Biochemist: The target is the metal binding domain of Ada: MIQHSQISPEDLRSKIHSREICFGGNKQLKIYGLFSCRSGKRMKKENRVFFTDEKDALQNNYRPCGHCMREAYQQWKELIVKRKLQG

The starting binder is an antibody Fv: VH: QVQLVQSGAEVKKPGSSVKVSCKASGGPSYFTFISWVRQAPGQGLEYLGEVELFYGKTNYNKKFKGRVTITADKSTSTAYMELSSLRSEDTAVYYCARTIYFVSPGFSWPIYWGQGTMVTVSS VL: DVVMTQSPLSLPVTLGQPASISCRSSQSLLNTISNRNLNWFQQRPGQSPRRLIYKISNRDSGVPDRFSGSGSGTDFTLKISRVEAEDVGVYYCMQNLRGPWTFGQGTKLEIK

A model of the two together, with the target as the first chain:
Amino acid sequence: MIQHSQISPEDLRSKIHSREICFGGNKQLKIYGLFSCRSGKRMKKENRVFFTDEKDALQNNYRPCGHCMREAYQQWKELIVKRKLQG
Amino acid sequence: QVQLVQSGAEVKKPGSSVKVSCKASGGPSYFTFISWVRQAPGQGLEYLGEVELFYGKTNYNKKFKGRVTITADKSTSTAYMELSSLRSEDTAVYYCARTIYFVSPGFSWPIYWGQGTMVTVSS
Amino acid sequence: DVVMTQSPLSLPVTLGQPASISCRSSQSLLNTISNRNLNWFQQRPGQSPRRLIYKISNRDSGVPDRFSGSGSGTDFTLKISRVEAEDVGVYYCMQNLRGPWTFGQGTKLEIK
């Protein structure tokens, strides 16, 4: 996980283009999503974080965005229900 | 039910390439990684790398950098591992393993393994 | 890369007796947030590996309670309280927290 304040705009663009960074997130809401997400574009820079992949986001207890990652979010909810029933 | 089925055994000459497939059926399409591990005869386990099945993001063991290429076809839920410039020491059983990431305290999804693919490199 | 060192590498055991396998990592595996940490795998003769233990001490689904894991930091142990014939095979510790997955050398468990 990389905080937006810890990376230059040039490095960020390079790592997104090379796919070293694949997702953005909101550290206050604990939500990760695609860079094309409209909700992410309204986020304050101090709340913005970046992830190399879904594993990186999930390891930090972020969930998929319900808007730009609707199918992933629904599968995440199903896994939460299955975990609760097993717990 | 989650199942991983790998392509069949291969006999290769030194200097050639091999491409092993691993088809995953069942389970979620997101949060899924296919990892590749090999085992030379009578030896231990060695990790090659992984691919995120839906988005195609890869991570490689740098020991194999430049010789291994791992890809995914999300439409068929199939991962591929290609090893180039084969040598006799690449003779091994190649396994794929499926990991589903879902972080919750005290819980982890099971790891599912393919049956293995024997790759024999001989002159 | 994190080096994983197992001992013993060969473990002959009488049926019904306990067995213990040690694993040491070259770097600390301290992690309280994710399930990525120290794992134990079993490989029966002619079979694919099977995870027994994840995050030091958590048994995977379907793993008998005679298997237990313990340890912290750099020192870890797998114990089998009573060895059964089906336990014959090679046991590997593995870390998936830092860099590439790295495995111990393996411990071959045999019945005397």

Where do they meet?

Structural biologist: Mainly on two helical stretches of the target. Leu58, Ala72, Trp76, Leu79 and Ile80 offer a nonpolar surface, bordered by charged residues including Asp53, Glu54, Lys55, Glu71 and Arg83. Binder residues carry H: or L: for the heavy or light chain, target residues have no prefix, and numbering is sequential along each chain. All structures and binding effects here are predictions, not measurements.

Biochemist: H:Tyr30 in CDR-H1 lies against Glu71, Ala72 and Gln75, hydrogen bonding to Glu71 and, through its backbone, to Gln75. What does H:Y30Q do?

Structural biologist: Computed binding goes down relative to the start, which remains our reference, the best design so far. The new pose is uncertain. Glutamine can still form hydrogen bonds, so the missing ring may be what matters.

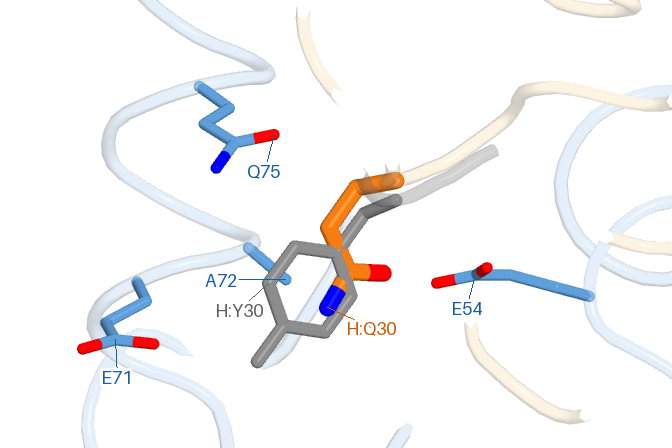
H:Y30Q beside Glu54, Glu71, Ala72 and Gln75, with the old side chain gray, the new one orange and target residues blue. The close-ups each come from a single predicted structure, whose polar contacts are dashed; only those that persist from model to model count as bonds in the text.

Biochemist: H:Y30W/H:F102E enlarges that ring and also changes H:Phe102 in CDR-H3, which rests on Trp76, Leu79 and Ile80. How does it fare?

Structural biologist: It is predicted to bind worse, with no dependable pose. A carboxylate is probably costly against three nonpolar side chains, but tryptophan could also fit poorly, and this design cannot separate the two.

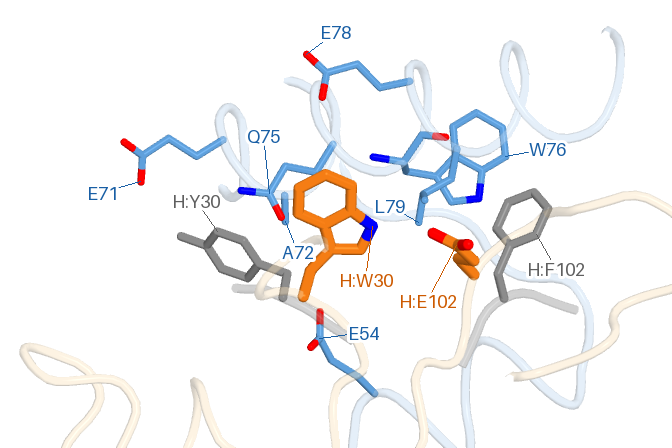
H:Y30W/H:F102E laid onto the reference pose, with Glu71, Gln75, Trp76 and Leu79.

Biochemist: And H:G56Y/H:F102L? Leucine takes over that same nonpolar spot, while H:Gly56 in CDR-H2 has no consistent target contact.

Structural biologist: Predicted affinity decreases, and the contacts cannot be assigned reliably. Leucine may cover the patch less fully than phenylalanine, or CDR-H2 may need glycine's backbone freedom.

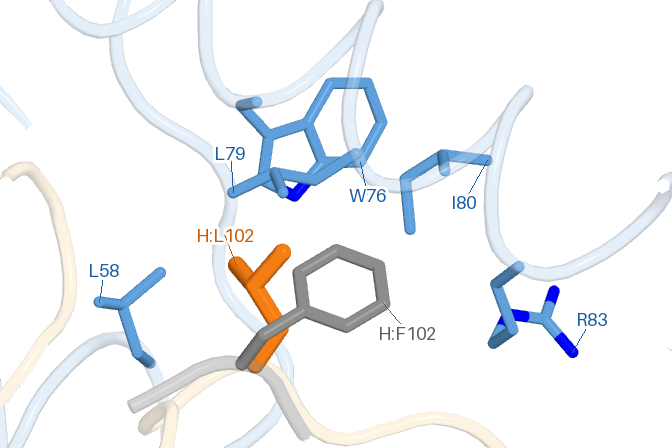
H:F102L among Leu58, Trp76, Leu79, Ile80 and Arg83.

Biochemist: Further along CDR-H3, H:Val103 touches Leu58 and Gln59, and H:Ser104 touches Arg83. What about H:V103P/H:S104D?

Structural biologist: This design is predicted to bind more tightly and becomes the reference. H:Asp104 forms a salt bridge with Arg83, and H:Pro103 keeps the Leu58 contact. Nearby, H:Ile100 now reaches Leu79, H:Tyr101 reaches Leu58 and H:Trp109 reaches Arg83. The light chain loses its contacts with Gln59, and L:Arg36 no longer sits near the like-charged Lys55. The new charge pair is a plausible cause, though proline may also help by shaping the loop.

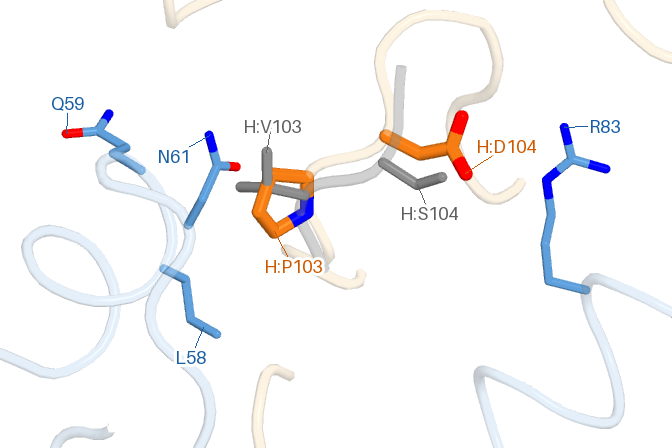
H:V103P/H:S104D with Leu58, Gln59, Asn61 and Arg83.

Biochemist: H:Y30L/H:F31V replaces the tyrosine beside Glu71 and also H:Phe31, which nestles among Glu54, Leu58, Pro64, Ala72, Gln75, Trp76 and Leu79. What happens?

Structural biologist: A large predicted loss, with no trustworthy pose. Both replacements are hydrophobic, but valine probably leaves much of the pocket empty, and leucine lacks the hydroxyl to bond with Glu71. Either could contribute.

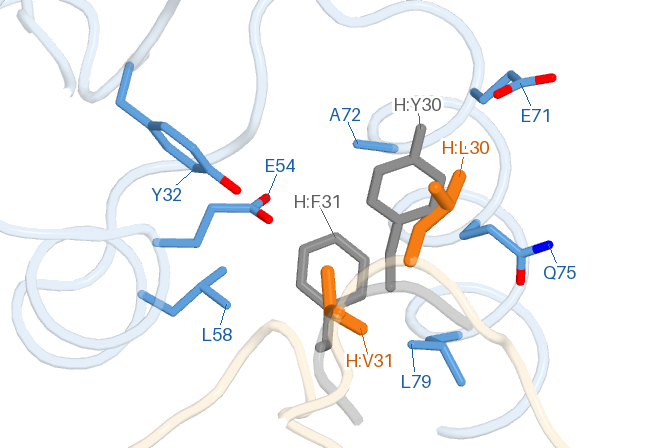
H:Y30L/H:F31V with Tyr32, Glu54, Leu58, Glu71, Ala72, Gln75 and Leu79.

Biochemist: What if the phenylalanine in that pocket changes alone, as in H:F31Y?

Structural biologist: Computed binding goes down sharply. The geometry is unresolved, but the only addition is a hydroxyl. I infer that the pocket has no room for it, or no partner to compensate for removing it from water.

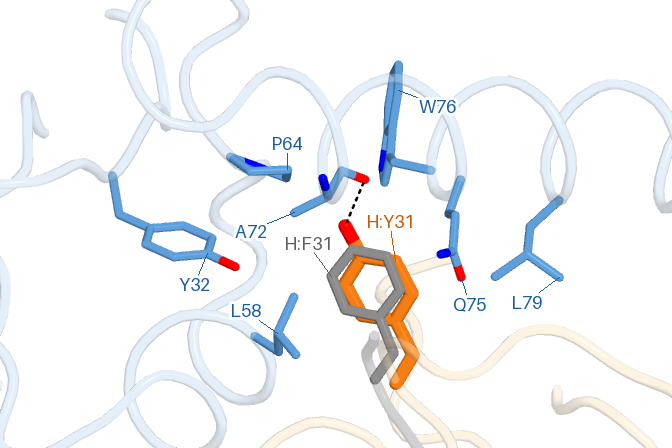
H:F31Y among Tyr32, Leu58, Pro64, Ala72, Gln75, Trp76 and Leu79.

Biochemist: H:F31K/H:F54R changes the same pocket residue along with H:Phe54, a CDR-H2 residue with no regular partner on the target. The result?

Structural biologist: It is predicted to bind far more weakly, and its placement is unclear. Burying lysine's charge in a mostly nonpolar pocket is a likely penalty, although the arginine's share is unknown.

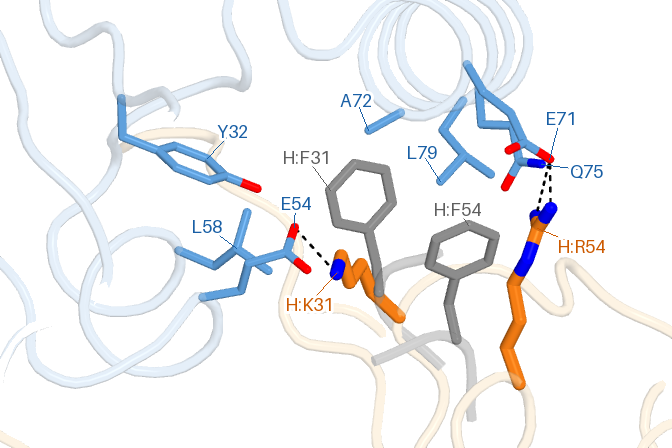
H:F31K/H:F54R with Tyr32, Glu54, Leu58, Glu71, Ala72, Gln75 and Leu79.

Biochemist: In the reference, H:Tyr101 of CDR-H3 lies across Lys55, Leu58 and Gln59. How does H:Y101R compare?

Structural biologist: Predicted affinity decreases. The arginine only grazes Leu58. H:Phe102 picks up Leu58 and the H:Pro103 backbone bonds to Arg83, but H:Ile100 leaves Leu79, and Lys55 loses both its contact with H:Phe33 and its salt bridge with H:Glu50. A positive charge beside Lys55 may unsettle the group that holds it.

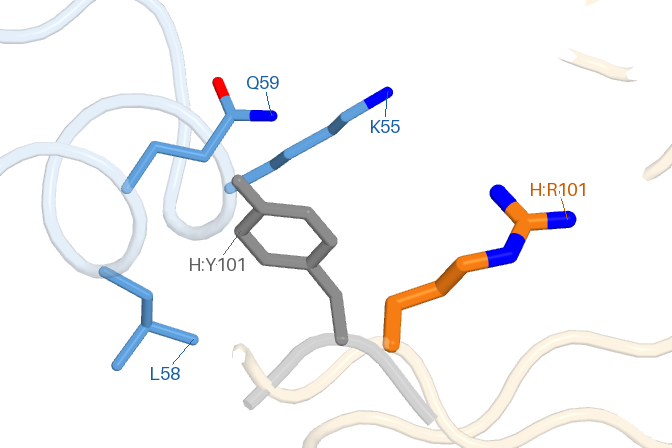
H:Y101R beside Lys55, Leu58 and Gln59.

Biochemist: Its neighbor H:Ile100 touches Leu79. What does H:I100R give?

Structural biologist: A predicted loss. There is no reliable pose to inspect, but a long, charged side chain seems a poor substitute for a compact nonpolar one beside leucine.

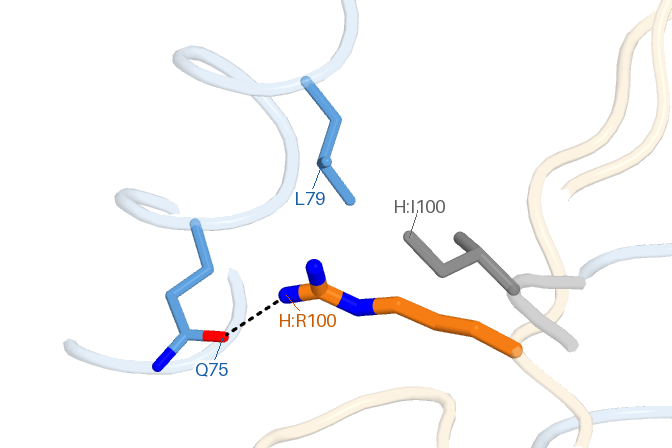
H:I100R near Gln75 and Leu79.

Biochemist: H:Glu52 in CDR-H2 sits close to the target's Glu54. What about H:E52S?

Structural biologist: Computed binding goes up, and the mutation joins the reference. Serine makes only glancing contact with Glu54, so the benefit probably comes from removing repulsion between two carboxylates. The H:Phe31 backbone now hydrogen bonds to Glu54, while H:Lys57 touches Cys22 and bonds to the Thr52 backbone. Hydrogen bonds from H:Ser29 and H:Tyr30 to Gln75 are lost.

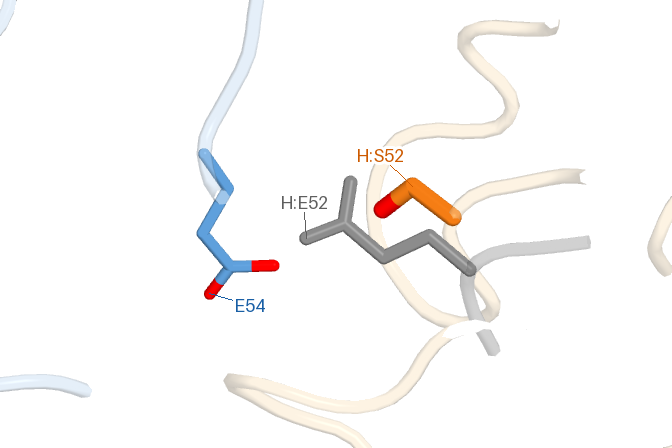
H:E52S next to Glu54.

Biochemist: H:Asp104 lies against Arg83 and forms a salt bridge with it. How does H:D104T do?

Structural biologist: It is predicted to bind far worse, with no settled pose. Neutral threonine cannot replace the charge pair, and its branching may also disturb the loop. This single mutation supports a role for the aspartate itself, which arrived together with the proline.

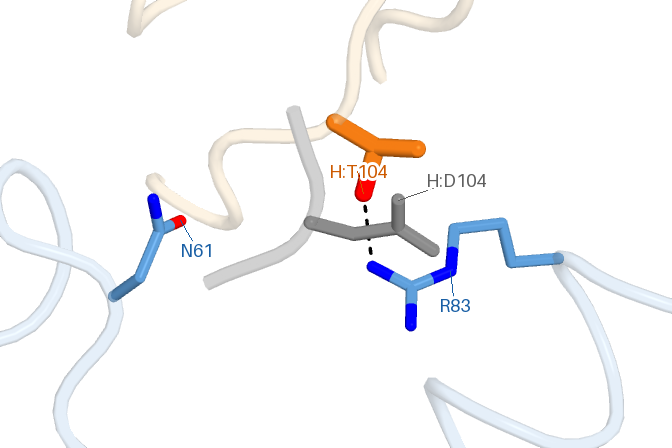
H:D104T with Asn61 and Arg83.

Biochemist: In CDR-L1, L:Arg36 just brushes Gln59 in the current reference. And L:R36A?

Structural biologist: Predicted binding is essentially unchanged, and the reference keeps its arginine. Alanine makes no persistent contact, which suggests that this side chain contributes little on balance.

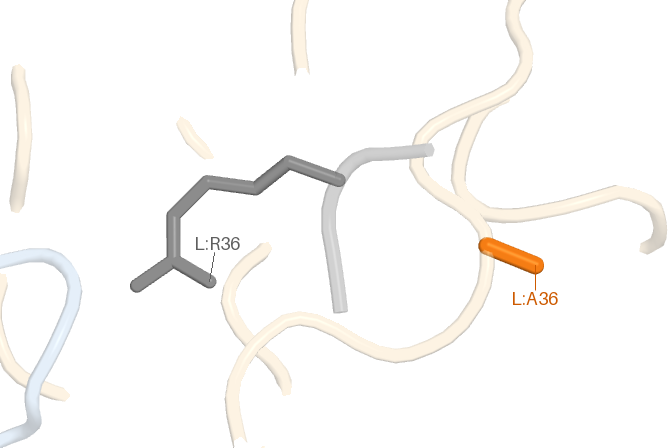
L:R36A with the reference binder laid onto the new pose and no target residue near enough to draw.

Biochemist: H:Phe33 in CDR-H1 currently touches Asp53 and Lys55, while H:Pro103 touches Leu58, Asn61 and Trp76. What comes of H:F33Y/H:P103S?

Structural biologist: A predicted gain, so both mutations enter the reference. H:Tyr33 still lies against Lys55 and adds hydrogen bonds to Asp53 and the Lys55 backbone. H:Ser103 touches Asn61 and hydrogen bonds to Trp76, and H:Pro28 now meets Leu79. Both new hydroxyls appear to find partners, which may explain the gain, but neither can be credited alone. Compare position 31, where the same phenylalanine-to-tyrosine change meets a largely nonpolar pocket.

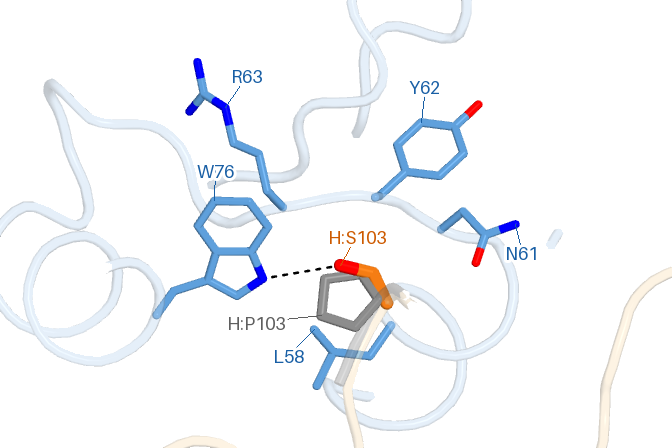
H:P103S with Leu58, Asn61, Tyr62, Arg63 and Trp76.

Biochemist: In this reference, H:Tyr101 rests on Lys55 and Leu58, and L:Arg36 is back against Gln59 and near Lys55. What does H:Y101D/L:R36H do?

Structural biologist: Predicted affinity decreases steeply. H:Asp101 does contact Lys55, forming a salt bridge, and hydrogen bonds to Gln59, but it no longer covers Leu58. L:His36 has no stable contact. H:Pro28 and H:Phe102 both lose Leu79, and H:Lys57 loses its bond to Thr52. Since alanine is tolerated at light-chain position 36, I suspect the missing tyrosine ring, though histidine is not ruled out. That would fit the predicted losses with either charge at position 101.

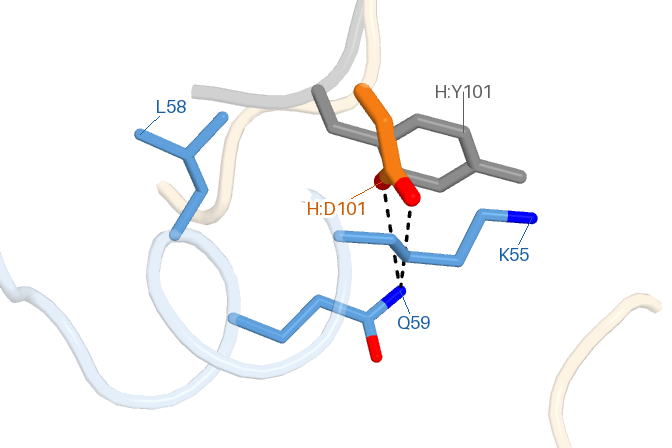
H:Y101D beside Lys55, Leu58 and Gln59.

Biochemist: H:Tyr55 in CDR-H2 sits against Phe23 and Glu54. How about H:Y55I?

Structural biologist: The design is predicted to bind much more weakly. Isoleucine touches Cys22 and Phe23, and its backbone bonds to Arg19. H:Phe54 moves against Glu54 and Met69, and H:Lys57 bonds to the Arg19 backbone. These contacts do not explain so large a drop. Perhaps a flat ring fits this surface in a way a branched side chain cannot.

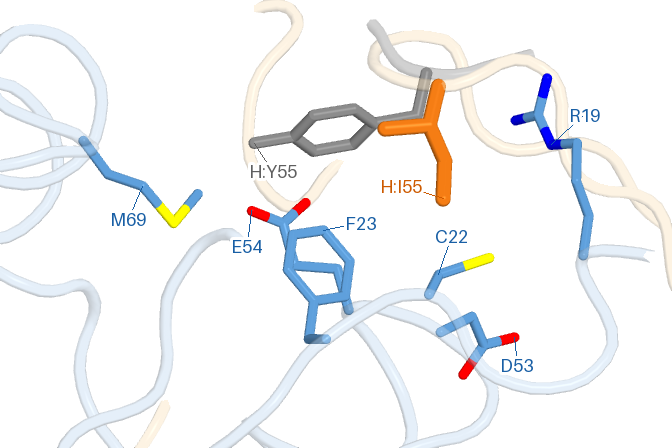
H:Y55I with Arg19, Cys22, Phe23, Asp53, Glu54 and Met69.

Biochemist: H:Y55S/H:F102G changes that tyrosine and the phenylalanine on Trp76, Leu79 and Ile80. What is the prediction?

Structural biologist: Computed binding goes down a long way. H:Ser55 and H:Ser52 hydrogen bond to Glu54, which also gains contact with H:Tyr33 but loses its bond to the H:Phe31 backbone. H:Gly102 only skims Leu58, and H:Trp109 loses Lys82. The new polar contacts probably cannot make up for the packing of two rings, though their separate costs are unknown.

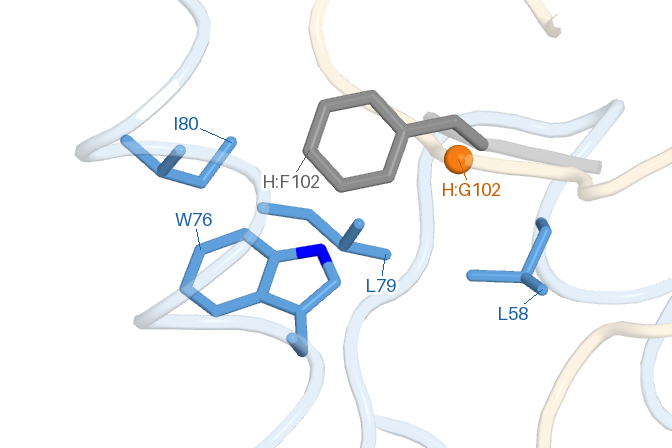
H:F102G with Leu58, Trp76, Leu79 and Ile80.

Biochemist: Which design comes out best overall?

Structural biologist: The one carrying H:F33Y/H:E52S/H:V103S/H:S104D relative to the start. It is predicted to bind far better than the starting Fv, with moderate confidence in the modelled interface. Its sequence is: VH: QVQLVQSGAEVKKPGSSVKVSCKASGGPSYFTYISWVRQAPGQGLEYLGEVSLFYGKTNYNKKFKGRVTITADKSTSTAYMELSSLRSEDTAVYYCARTIYFSDPGFSWPIYWGQGTMVTVSS VL: DVVMTQSPLSLPVTLGQPASISCRSSQSLLNTISNRNLNWFQQRPGQSPRRLIYKISNRDSGVPDRFSGSGSGTDFTLKISRVEAEDVGVYYCMQNLRGPWTFGQGTKLEIK

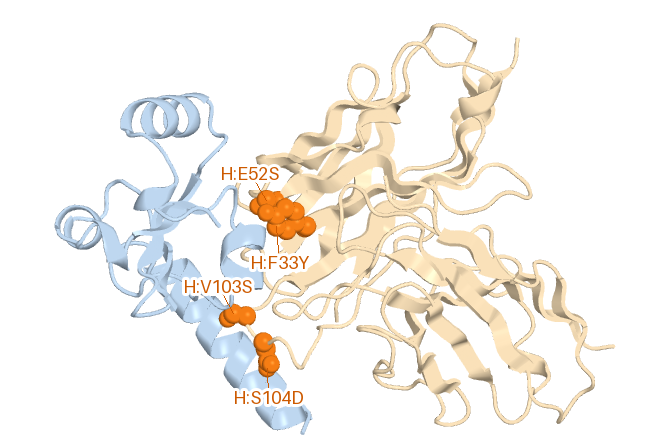
The whole final complex, with the target pale blue, the binder pale orange and side chains that differ from the start as orange spheres.

Biochemist: So what does this target want from a binder?

Structural biologist: The predictions favor an aromatic core supplied by the heavy chain. H:Phe31 fills the pocket between the helices, H:Phe102 covers Trp76, Leu79 and Ile80, and H:Tyr101 spans Lys55 and Leu58. H:Tyr30 lies by Glu71 and H:Tyr55 by Phe23, while nonpolar H:Ile100 is preferred to arginine. The evidence for H:Phe102 comes only from paired mutations.

Around that core, they favor matched polar groups: aspartate at heavy-chain position 104 facing Arg83, a small neutral residue at 52 beside Glu54, and H:Glu50 left paired with Lys55. H:Tyr33 and H:Ser103 are favored together, reaching Asp53 and Trp76.

They argue against shrinking the rings, putting charge on the nonpolar surface, adding a hydroxyl to H:Phe31, or placing a carboxylate beside Glu54. In these designs, new hydrogen bonds and salt bridges accompany predicted gains only when the aromatic packing is kept.